Engineer: This site mixes exposed acids and amides with leucine, valine and alanine, so a binder has to satisfy polar groups while covering the greasy surface between them. The target is an actinomycete transcriptional regulator with an XRE-family helix-turn-helix domain, and the binder is a nanobody, numbered sequentially along its chain.

Target: MTDGNRTGSALQEQAVQHLCRVLRSARETRGLTQAQIAESAGMTRNHYQLLEAGRSATGDLANPRLSTICALANVLELPLGDLLA

Starting nanobody: QVQLVESGGGLVQAGGSLRLSCAASGRTSSINAIGWFRQAPGKEREFVAAIKWLLGTTYYADSVKGRFTISRDNAKNTVYLQMNSLKPEDTAVYYCAAKINTFNSYSAEAYDYWGQGTQVTVSS

Predicted structure:
């Protein structure tokens, strides 16, 4: 869902929504808690929880680093591309 | 910090079996994978097997597939290497190692913490 922004902003929002869906689905399918994933990925549980909700610490749209996405792909044993598209 | 203690090494006849244990302590929730490596005299340390900590996915070197099984006791933070059908060429010091980073490499350089090693000797 877009907020009516220009095409570039809409693509970012779409990518974040996809990321959130994949993260939640992967976690639930694997029977994992948010705390377990966060600890394995080297991040705080609060940071992971916000990311799964599509948000940053300031309440803005999530903008995770590529290194964060790579760590999550490793921990959840997913192809990196599955988290992006 | 993660500490690793191996046990179970020894002398065994060819065709026999041994079970190695690797007890992990400390910040075990941060472990990405536990691996077993071995090093024979004059040779490079070589990968034997690994198990991903969280999901339990296993990996094996071709030379041990079908003979060795890596497993984890979830309740005890202990990883086992069941070694069956042992051959003289399996003789080595066996090390367990813990990887806390999330890189996709399972080579020795990717492992952050190492045990002291346990000798396995397979006589013909």
């Amino acid at each position: 869902m877009t907020d009516g922004n220009r095409t570039g902003s809409a693509l970012q929002e779409q990518a974040v929504q996809h990321l959130c869906r994949v993260l939640r689905s992967a976690r639930e399918t694997r029977g994992l808690t948010q705390a377990q994933i966060a600890e394995s990925a080297g991040m705080t549980r609060n940071h992971y929880q916000l990311l799964e909700a599509g948000r940053s610490a300031t309440g803005d749209l999530a903008n995770p680093r590529l290194s964060t996405i790579c760590a999550l792909a490793n921990v959840l044993e997913l192809p990196l591309g599955d988290l992006l598209a | 910090q993660v500490q690793l203690v191996e046990s179970g090494g020894g002398l065994v006849q060819a065709g026999g079996s041994l079970r190695l244990s690797c007890a992990a302590s400390g910040r075990t929730s941060s472990i990405n994978a536990i691996g077993w490596f071995r090093q024979a005299p004059g040779k490079e340390r070589e990968f034997v097997a690994a198990i991903k900590w969280l999901l339990g996915t296993t990996y094996y070197a071709d030379s041990v597939k079908g003979r060795f099984t890596i497993s984890r006791d979830n309740a005890k933070n202990t990883v086992y290497l069941q070694m069956n059908s042992l051959k003289p060429e399996d003789t080595a010091v066996y090390y367990c190692a813990a990887k806390i980073n999330t890189f996709n490499s399972y080579s020795a350089e990717a492992y952050d913490y190492w045990g002291q090693g346990t000798q396995v000797t397979v006589s013909s």

Analyst: Every structure and binding outcome here is computed, not measured. The starting model sets the nanobody's CDR loops against a largely helical surface, including target E39 and N74, with target L32 and E77 in adjoining loops.

Engineer: Binder S29 in CDR1 hydrogen-bonds to target E39, and F103 in CDR3 grazes target N74. Would S29→G/F103→A be a predicted gain or loss?

Analyst: A gain, and this becomes the working design. G29 only brushes target E39 and S40, while A103 stays marginal to target N74. The contacts don't explain the improvement, though the serine's hydrogen bond appears dispensable.

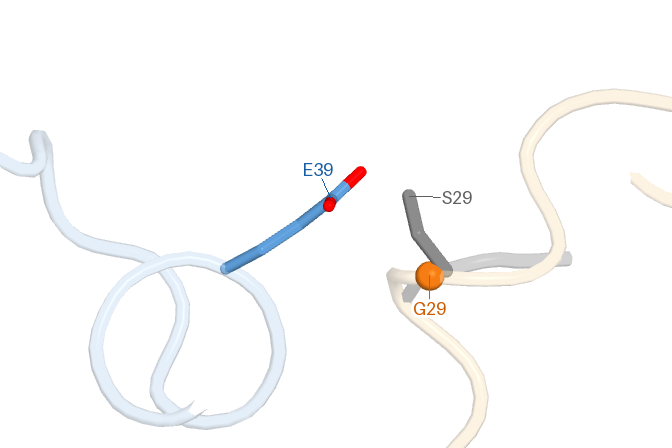
S29→G beside target E39, with the old side chain gray, the new one orange and target residues blue. Here and below, any dashes link polar atoms that lie close in one sampled model; only those that persist from model to model count as bonds in the text.

Engineer: Binder I31 in CDR1 skims target S40. L55 in CDR2 rests against target R30, L32, L76 and E77, and T102 in CDR3 against target A71 and N74, with a backbone hydrogen bond to the latter. What is the predicted verdict on I31→V/L55→F/T102→V?

Analyst: Much looser, with no reliable bound structure. Phenylalanine may fit the leucine's space poorly, and valine lacks threonine's hydroxyl, but the effects can't be separated.

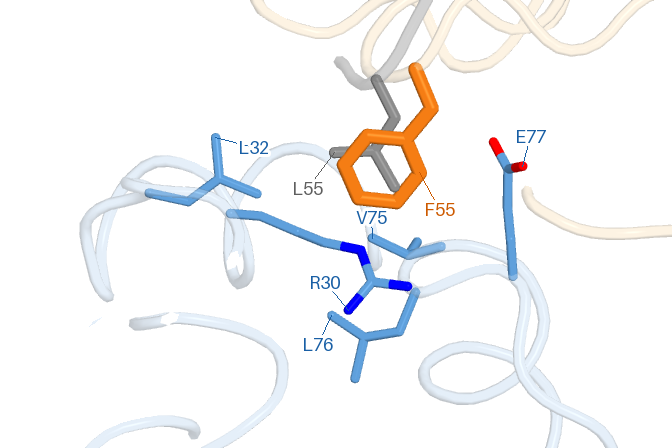
L55→F with target R30, L32, V75, L76 and E77.

Engineer: Binder N32 in CDR1 hydrogen-bonds to target N74, which T102 also contacts. Is N32→L/T102→S expected to make the binder less effective?

Analyst: Yes, far less, and no convincing complex emerges. Leucine's side chain cannot hydrogen-bond, and serine lacks threonine's methyl, so both polar contact and packing around target N74 may suffer.

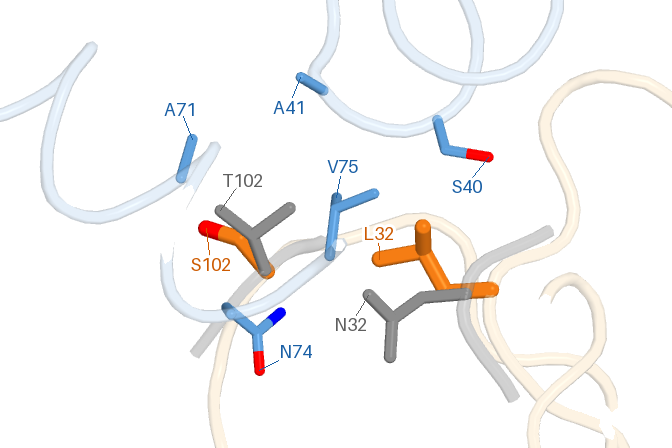
T102→S and N32→L with target S40, A41, A71, N74 and V75.

Engineer: Binder K52 in CDR2 hydrogen-bonds to the backbone and side chain of target N74 and lies against target E77. L55 covers the patch around target L32, and T102 meets target A71 and N74. Gain or loss for K52→R/L55→I/T102→M?

Analyst: A predicted loss, so none is kept. R52 retains lysine's contacts and adds a salt bridge to target E77. However, I55 loses target L32 and L76, and binder L54 leaves target S40. M102 keeps its contacts with target N74 but trades A71 for A41 and V75. The diminished hydrophobic packing in CDR2 may outweigh the new bridge.

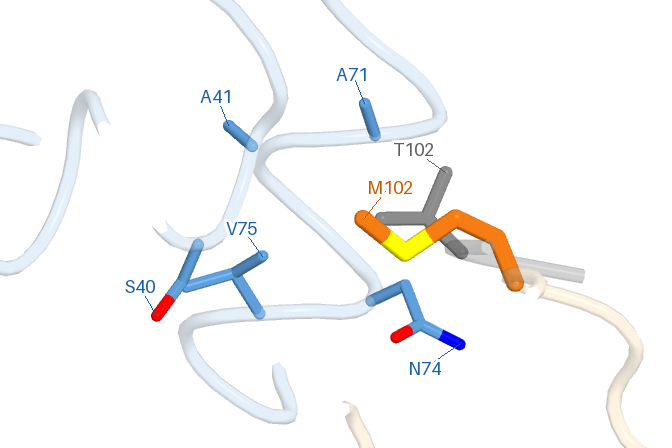
T102→M with target S40, A41, A71, N74 and V75.

Engineer: Binder N32 and K52 both hydrogen-bond to target N74, while Y59 in CDR2 has no persistent partner. Does N32→Q/K52→S/Y59→N come out tighter, looser or the same?

Analyst: Far looser in the prediction, which yields no trustworthy placement. Serine probably cannot span lysine's distance, and glutamine may carry the amide too far out.

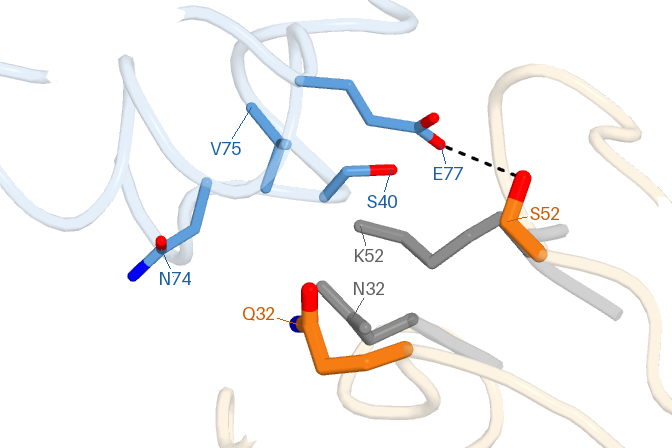
N32→Q and K52→S with target S40, N74, V75 and E77.

Engineer: Binder L55 lies among target R30, L32, L76 and E77, and T102 against target A71 and N74. Does L55→D/T102→H weaken modelled binding?

Analyst: Yes, severely, leaving the binding mode uncertain. Aspartate would put a negative charge beside target leucines and E77, while histidine's ring may sit awkwardly against the helix.

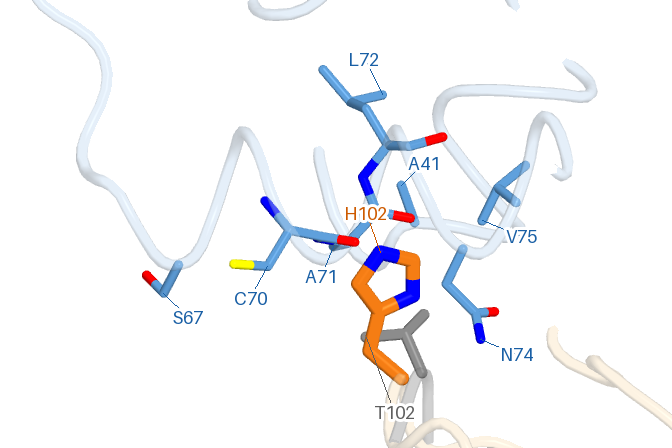
T102→H, overlaid on the earlier design's pose, with target A41, S67, C70, A71, L72, N74 and V75.

Engineer: Binder S30 in CDR1 hardly reaches target E39, while K52 and CDR3's N104 hydrogen-bond to target N74. Would S30→I/K52→R/N104→D be a gain or a loss?

Analyst: A computed gain, and all three enter the working design. I30 packs against target E39, and binder R27 now forms a salt bridge with that glutamate. R52 keeps its hydrogen bonds and pairs with target E77. D104 has no steady contact here, and binder L54 leaves target S40. Better pairing with the target's acids plausibly helps, but arginine also appeared in a losing variant, and no substitution earns sole credit.

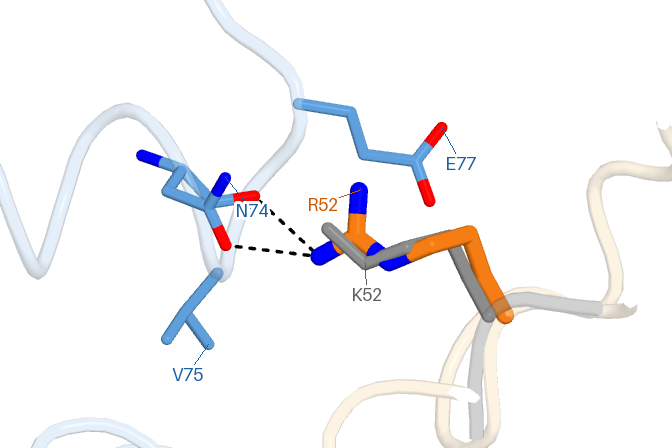
K52→R with target N74, V75 and E77.

Engineer: Binder I30 leans on target E39, T102 on target A71 and N74, and A103 just brushes that asparagine. Your verdict on I30→V/T102→S/A103→I?

Analyst: Much looser, by prediction, with no dependable complex. Valine and serine each remove a carbon from a packing position, and isoleucine's branching could disturb CDR3.

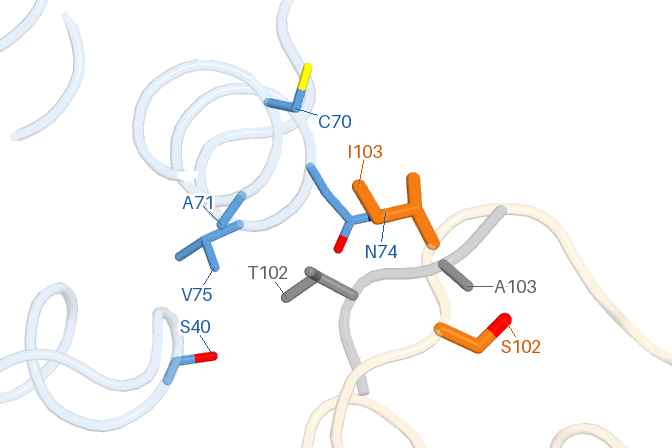
T102→S and A103→I, overlaid on the earlier design's pose, with target S40, C70, A71, N74 and V75.

Engineer: Binder G29 skims target E39 and S40, while N32 and T102 hydrogen-bond to target N74. Is G29→S/N32→L/T102→Y predicted to be less effective?

Analyst: Yes, by a wide margin, and its position on the target is unresolved. Serine at 29 was compatible with the starting complex, so the lost amide and bulky tyrosine are likelier causes.

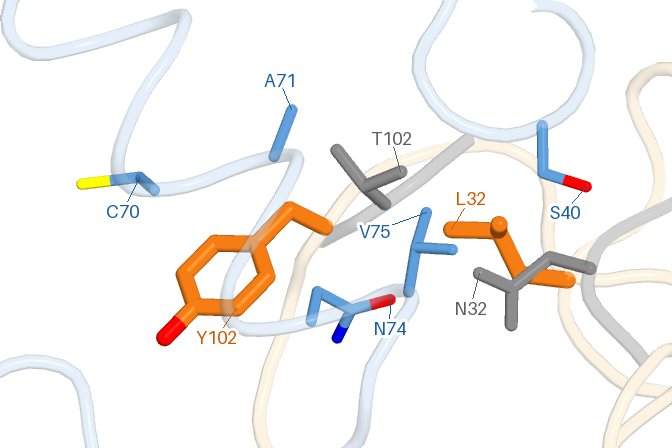
T102→Y and N32→L with target S40, C70, A71, N74 and V75.

Engineer: Binder I30 contacts target E39. In CDR2, L54 and L55 both cover target L32, with L55 also reaching target R30 and E77. Gain or loss for I30→V/L54→Y/L55→A?

Analyst: A large predicted loss, without a credible bound arrangement. Alanine would uncover much of the hydrophobic patch, and a neighbouring tyrosine may be the wrong shape to compensate.

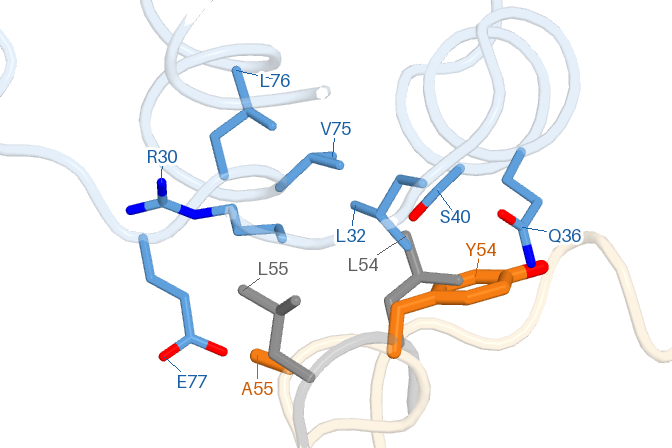
L54→Y and L55→A, overlaid on the earlier design's pose, with target R30, L32, Q36, S40, V75, L76 and E77.

Engineer: Binder I30 sits against target E39, L54 against target L32, and CDR2's T57 hydrogen-bonds to target E77. Tighter, looser or the same with I30→Q/L54→I/T57→V?

Analyst: Far looser is the expectation, with no settled orientation. Valine lacks the hydroxyl for bonding to target E77, and the other substitutions may spoil packing as well.

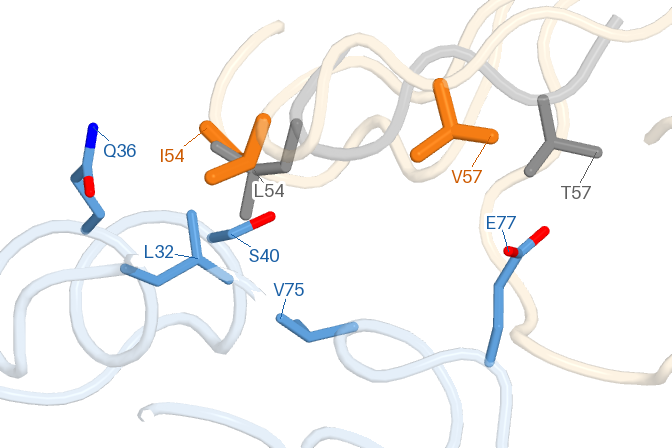
L54→I and T57→V with target L32, Q36, S40, V75 and E77.

Engineer: In CDR3, binder A103 grazes target N74 and S105 makes no lasting contact. Does A103→Y/S105→D render the binder less effective?

Analyst: No, it is predicted to be more effective, and both join the working design. Y103 remains marginal to target N74, and D105 has no regular partner. An effect on loop shape or overall charge is possible, but the contacts offer no explanation.

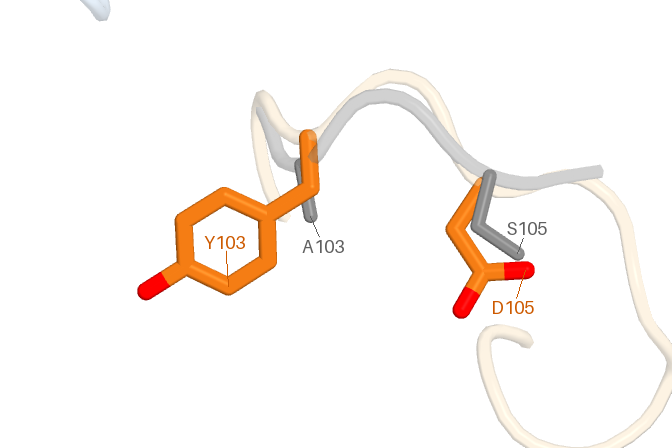
A103→Y and S105→D, with no target residue close enough to draw.

Engineer: Binder N32 and R52 hydrogen-bond to target N74, and R52 also pairs with target E77. Would N32→H/R52→Y be a gain or a loss?

Analyst: A heavy loss in the prediction, which cannot place the binder reliably. Tyrosine forfeits the salt bridge, and neither ring is likely to reproduce the earlier hydrogen-bond geometry.

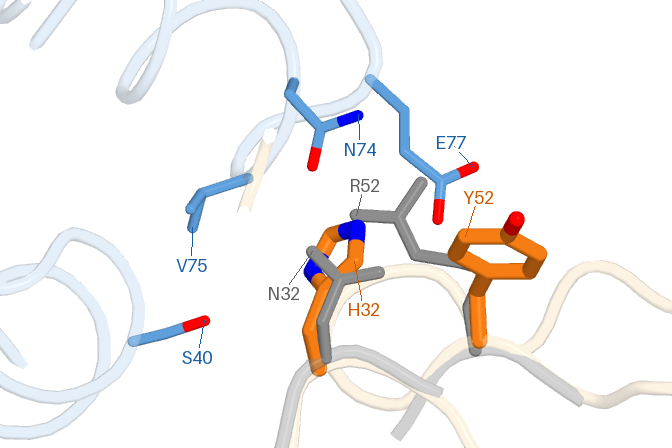
R52→Y and N32→H, overlaid on the earlier design's pose, with target S40, N74, V75 and E77.

Engineer: Binder L54 covers target L32, while Y103 only skims target N74. What is the verdict on L54→K/Y103→T?

Analyst: Predicted binding is much looser, with no clear docking. Position 103 has accepted both small and aromatic residues, so a charge beside the target's leucine is the stronger suspect, although threonine's branching could matter too.

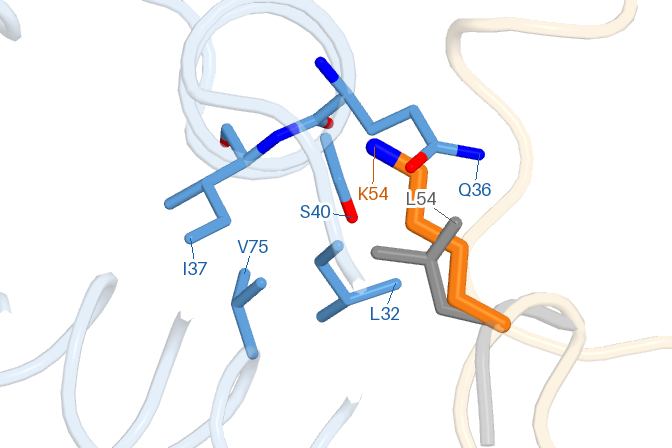
L54→K, overlaid on the earlier design's pose, with target L32, Q36, I37, S40 and V75.

Engineer: Binder N32 bonds to target N74, and D105 has no stable contact. Is N32→L/D105→T expected to bind less effectively?

Analyst: Yes, far less, and no well-defined complex forms in the model. Every variant carrying leucine at 32 has fared this way, which suggests the amide matters, though an indirect role for D105 remains possible.

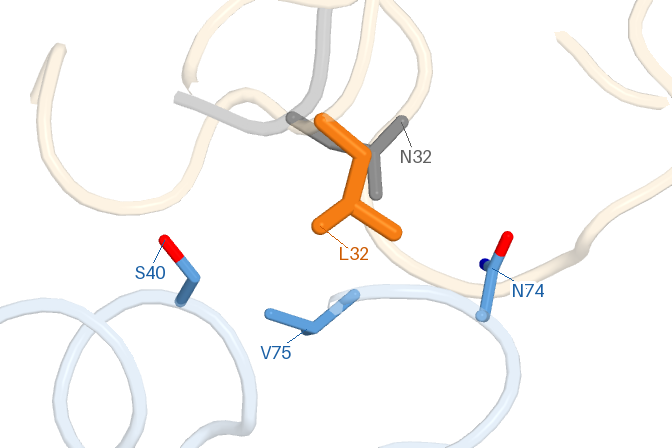
N32→L with target S40, N74 and V75.

Engineer: Binder N32 and R52 share target N74, with R52 also bridging to target E77. Gain or loss for N32→Q/R52→K?

Analyst: A large computed loss, with the bound structure in doubt. Lysine supported the interface in earlier designs, so suspicion falls on glutamine. An amide alone may not suffice if the side chain is a carbon too long.

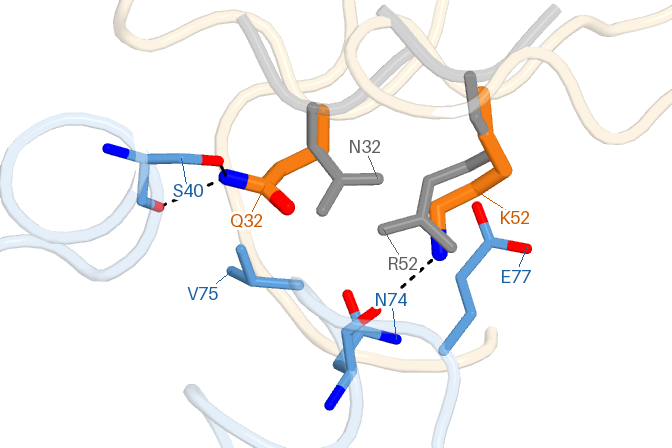
R52→K and N32→Q with target S40, N74, V75 and E77.

Engineer: Binder L54 rests on target L32, and in the current model D104 hydrogen-bonds to target N74. Does L54→I/D104→Y come out tighter, looser or the same?

Analyst: Much looser, as modelled, and without a reliable placement. Isoleucine branches closer to the backbone and may fit less well, while tyrosine replaces a compact hydrogen-bond acceptor with a large ring. Either could be responsible.

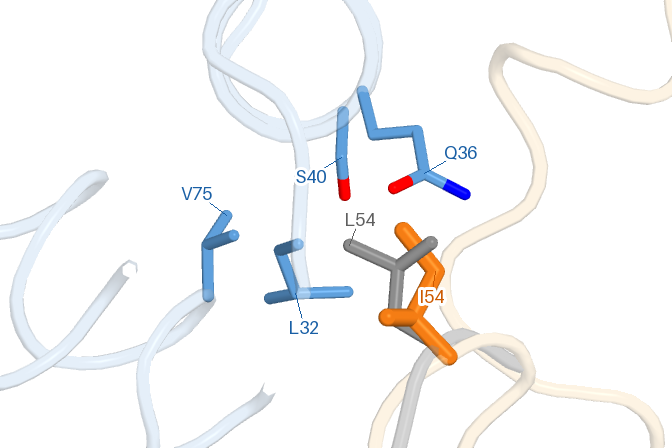
L54→I, overlaid on the earlier design's pose, with target L32, Q36, S40 and V75.

Engineer: Which design comes out best overall?

Analyst: The working design, carrying S29→G/S30→I/K52→R/F103→Y/N104→D/S105→D. It is predicted to bind far better than the start, with a confidently modelled interface.

Final nanobody: QVQLVESGGGLVQAGGSLRLSCAASGRTGIINAIGWFRQAPGKEREFVAAIRWLLGTTYYADSVKGRFTISRDNAKNTVYLQMNSLKPEDTAVYYCAAKINTYDDYSAEAYDYWGQGTQVTVSS

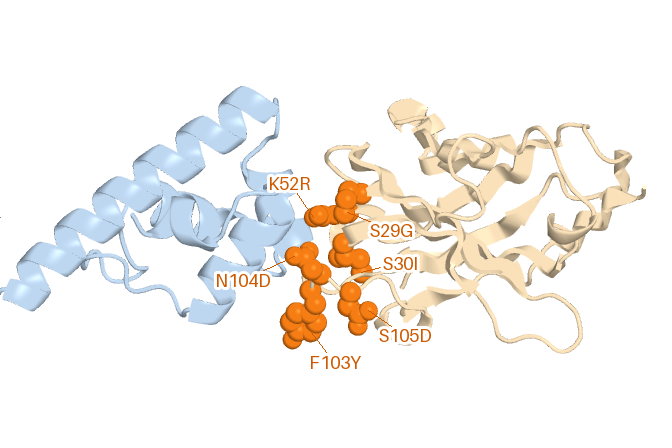
The whole final complex, with the target pale blue, the binder pale orange and side chains that differ from the start as orange spheres.

Engineer: So what does this target want from a binder?

Analyst: The predictions favor polar partners around target N74: binder asparagine at 32, a long basic residue at 52, a compact aspartate or asparagine at 104, and threonine at 102, which bonds through its backbone and packs against target A71. They favor complementing the target's acids, with binder R52 and T57 at target E77, and binder R27 and I30 at target E39. Leucines at binder 54 and 55 suit the hydrophobic patch around target L32.

The substitutions to avoid appear to be charges or altered shapes at those leucines, short or aromatic residues at 52, and replacements for binder N32 or T102, even conservative ones. Binder 29, 103 and 105 seem to allow more latitude. Because substitutions always came in groups, each of these preferences remains an inference.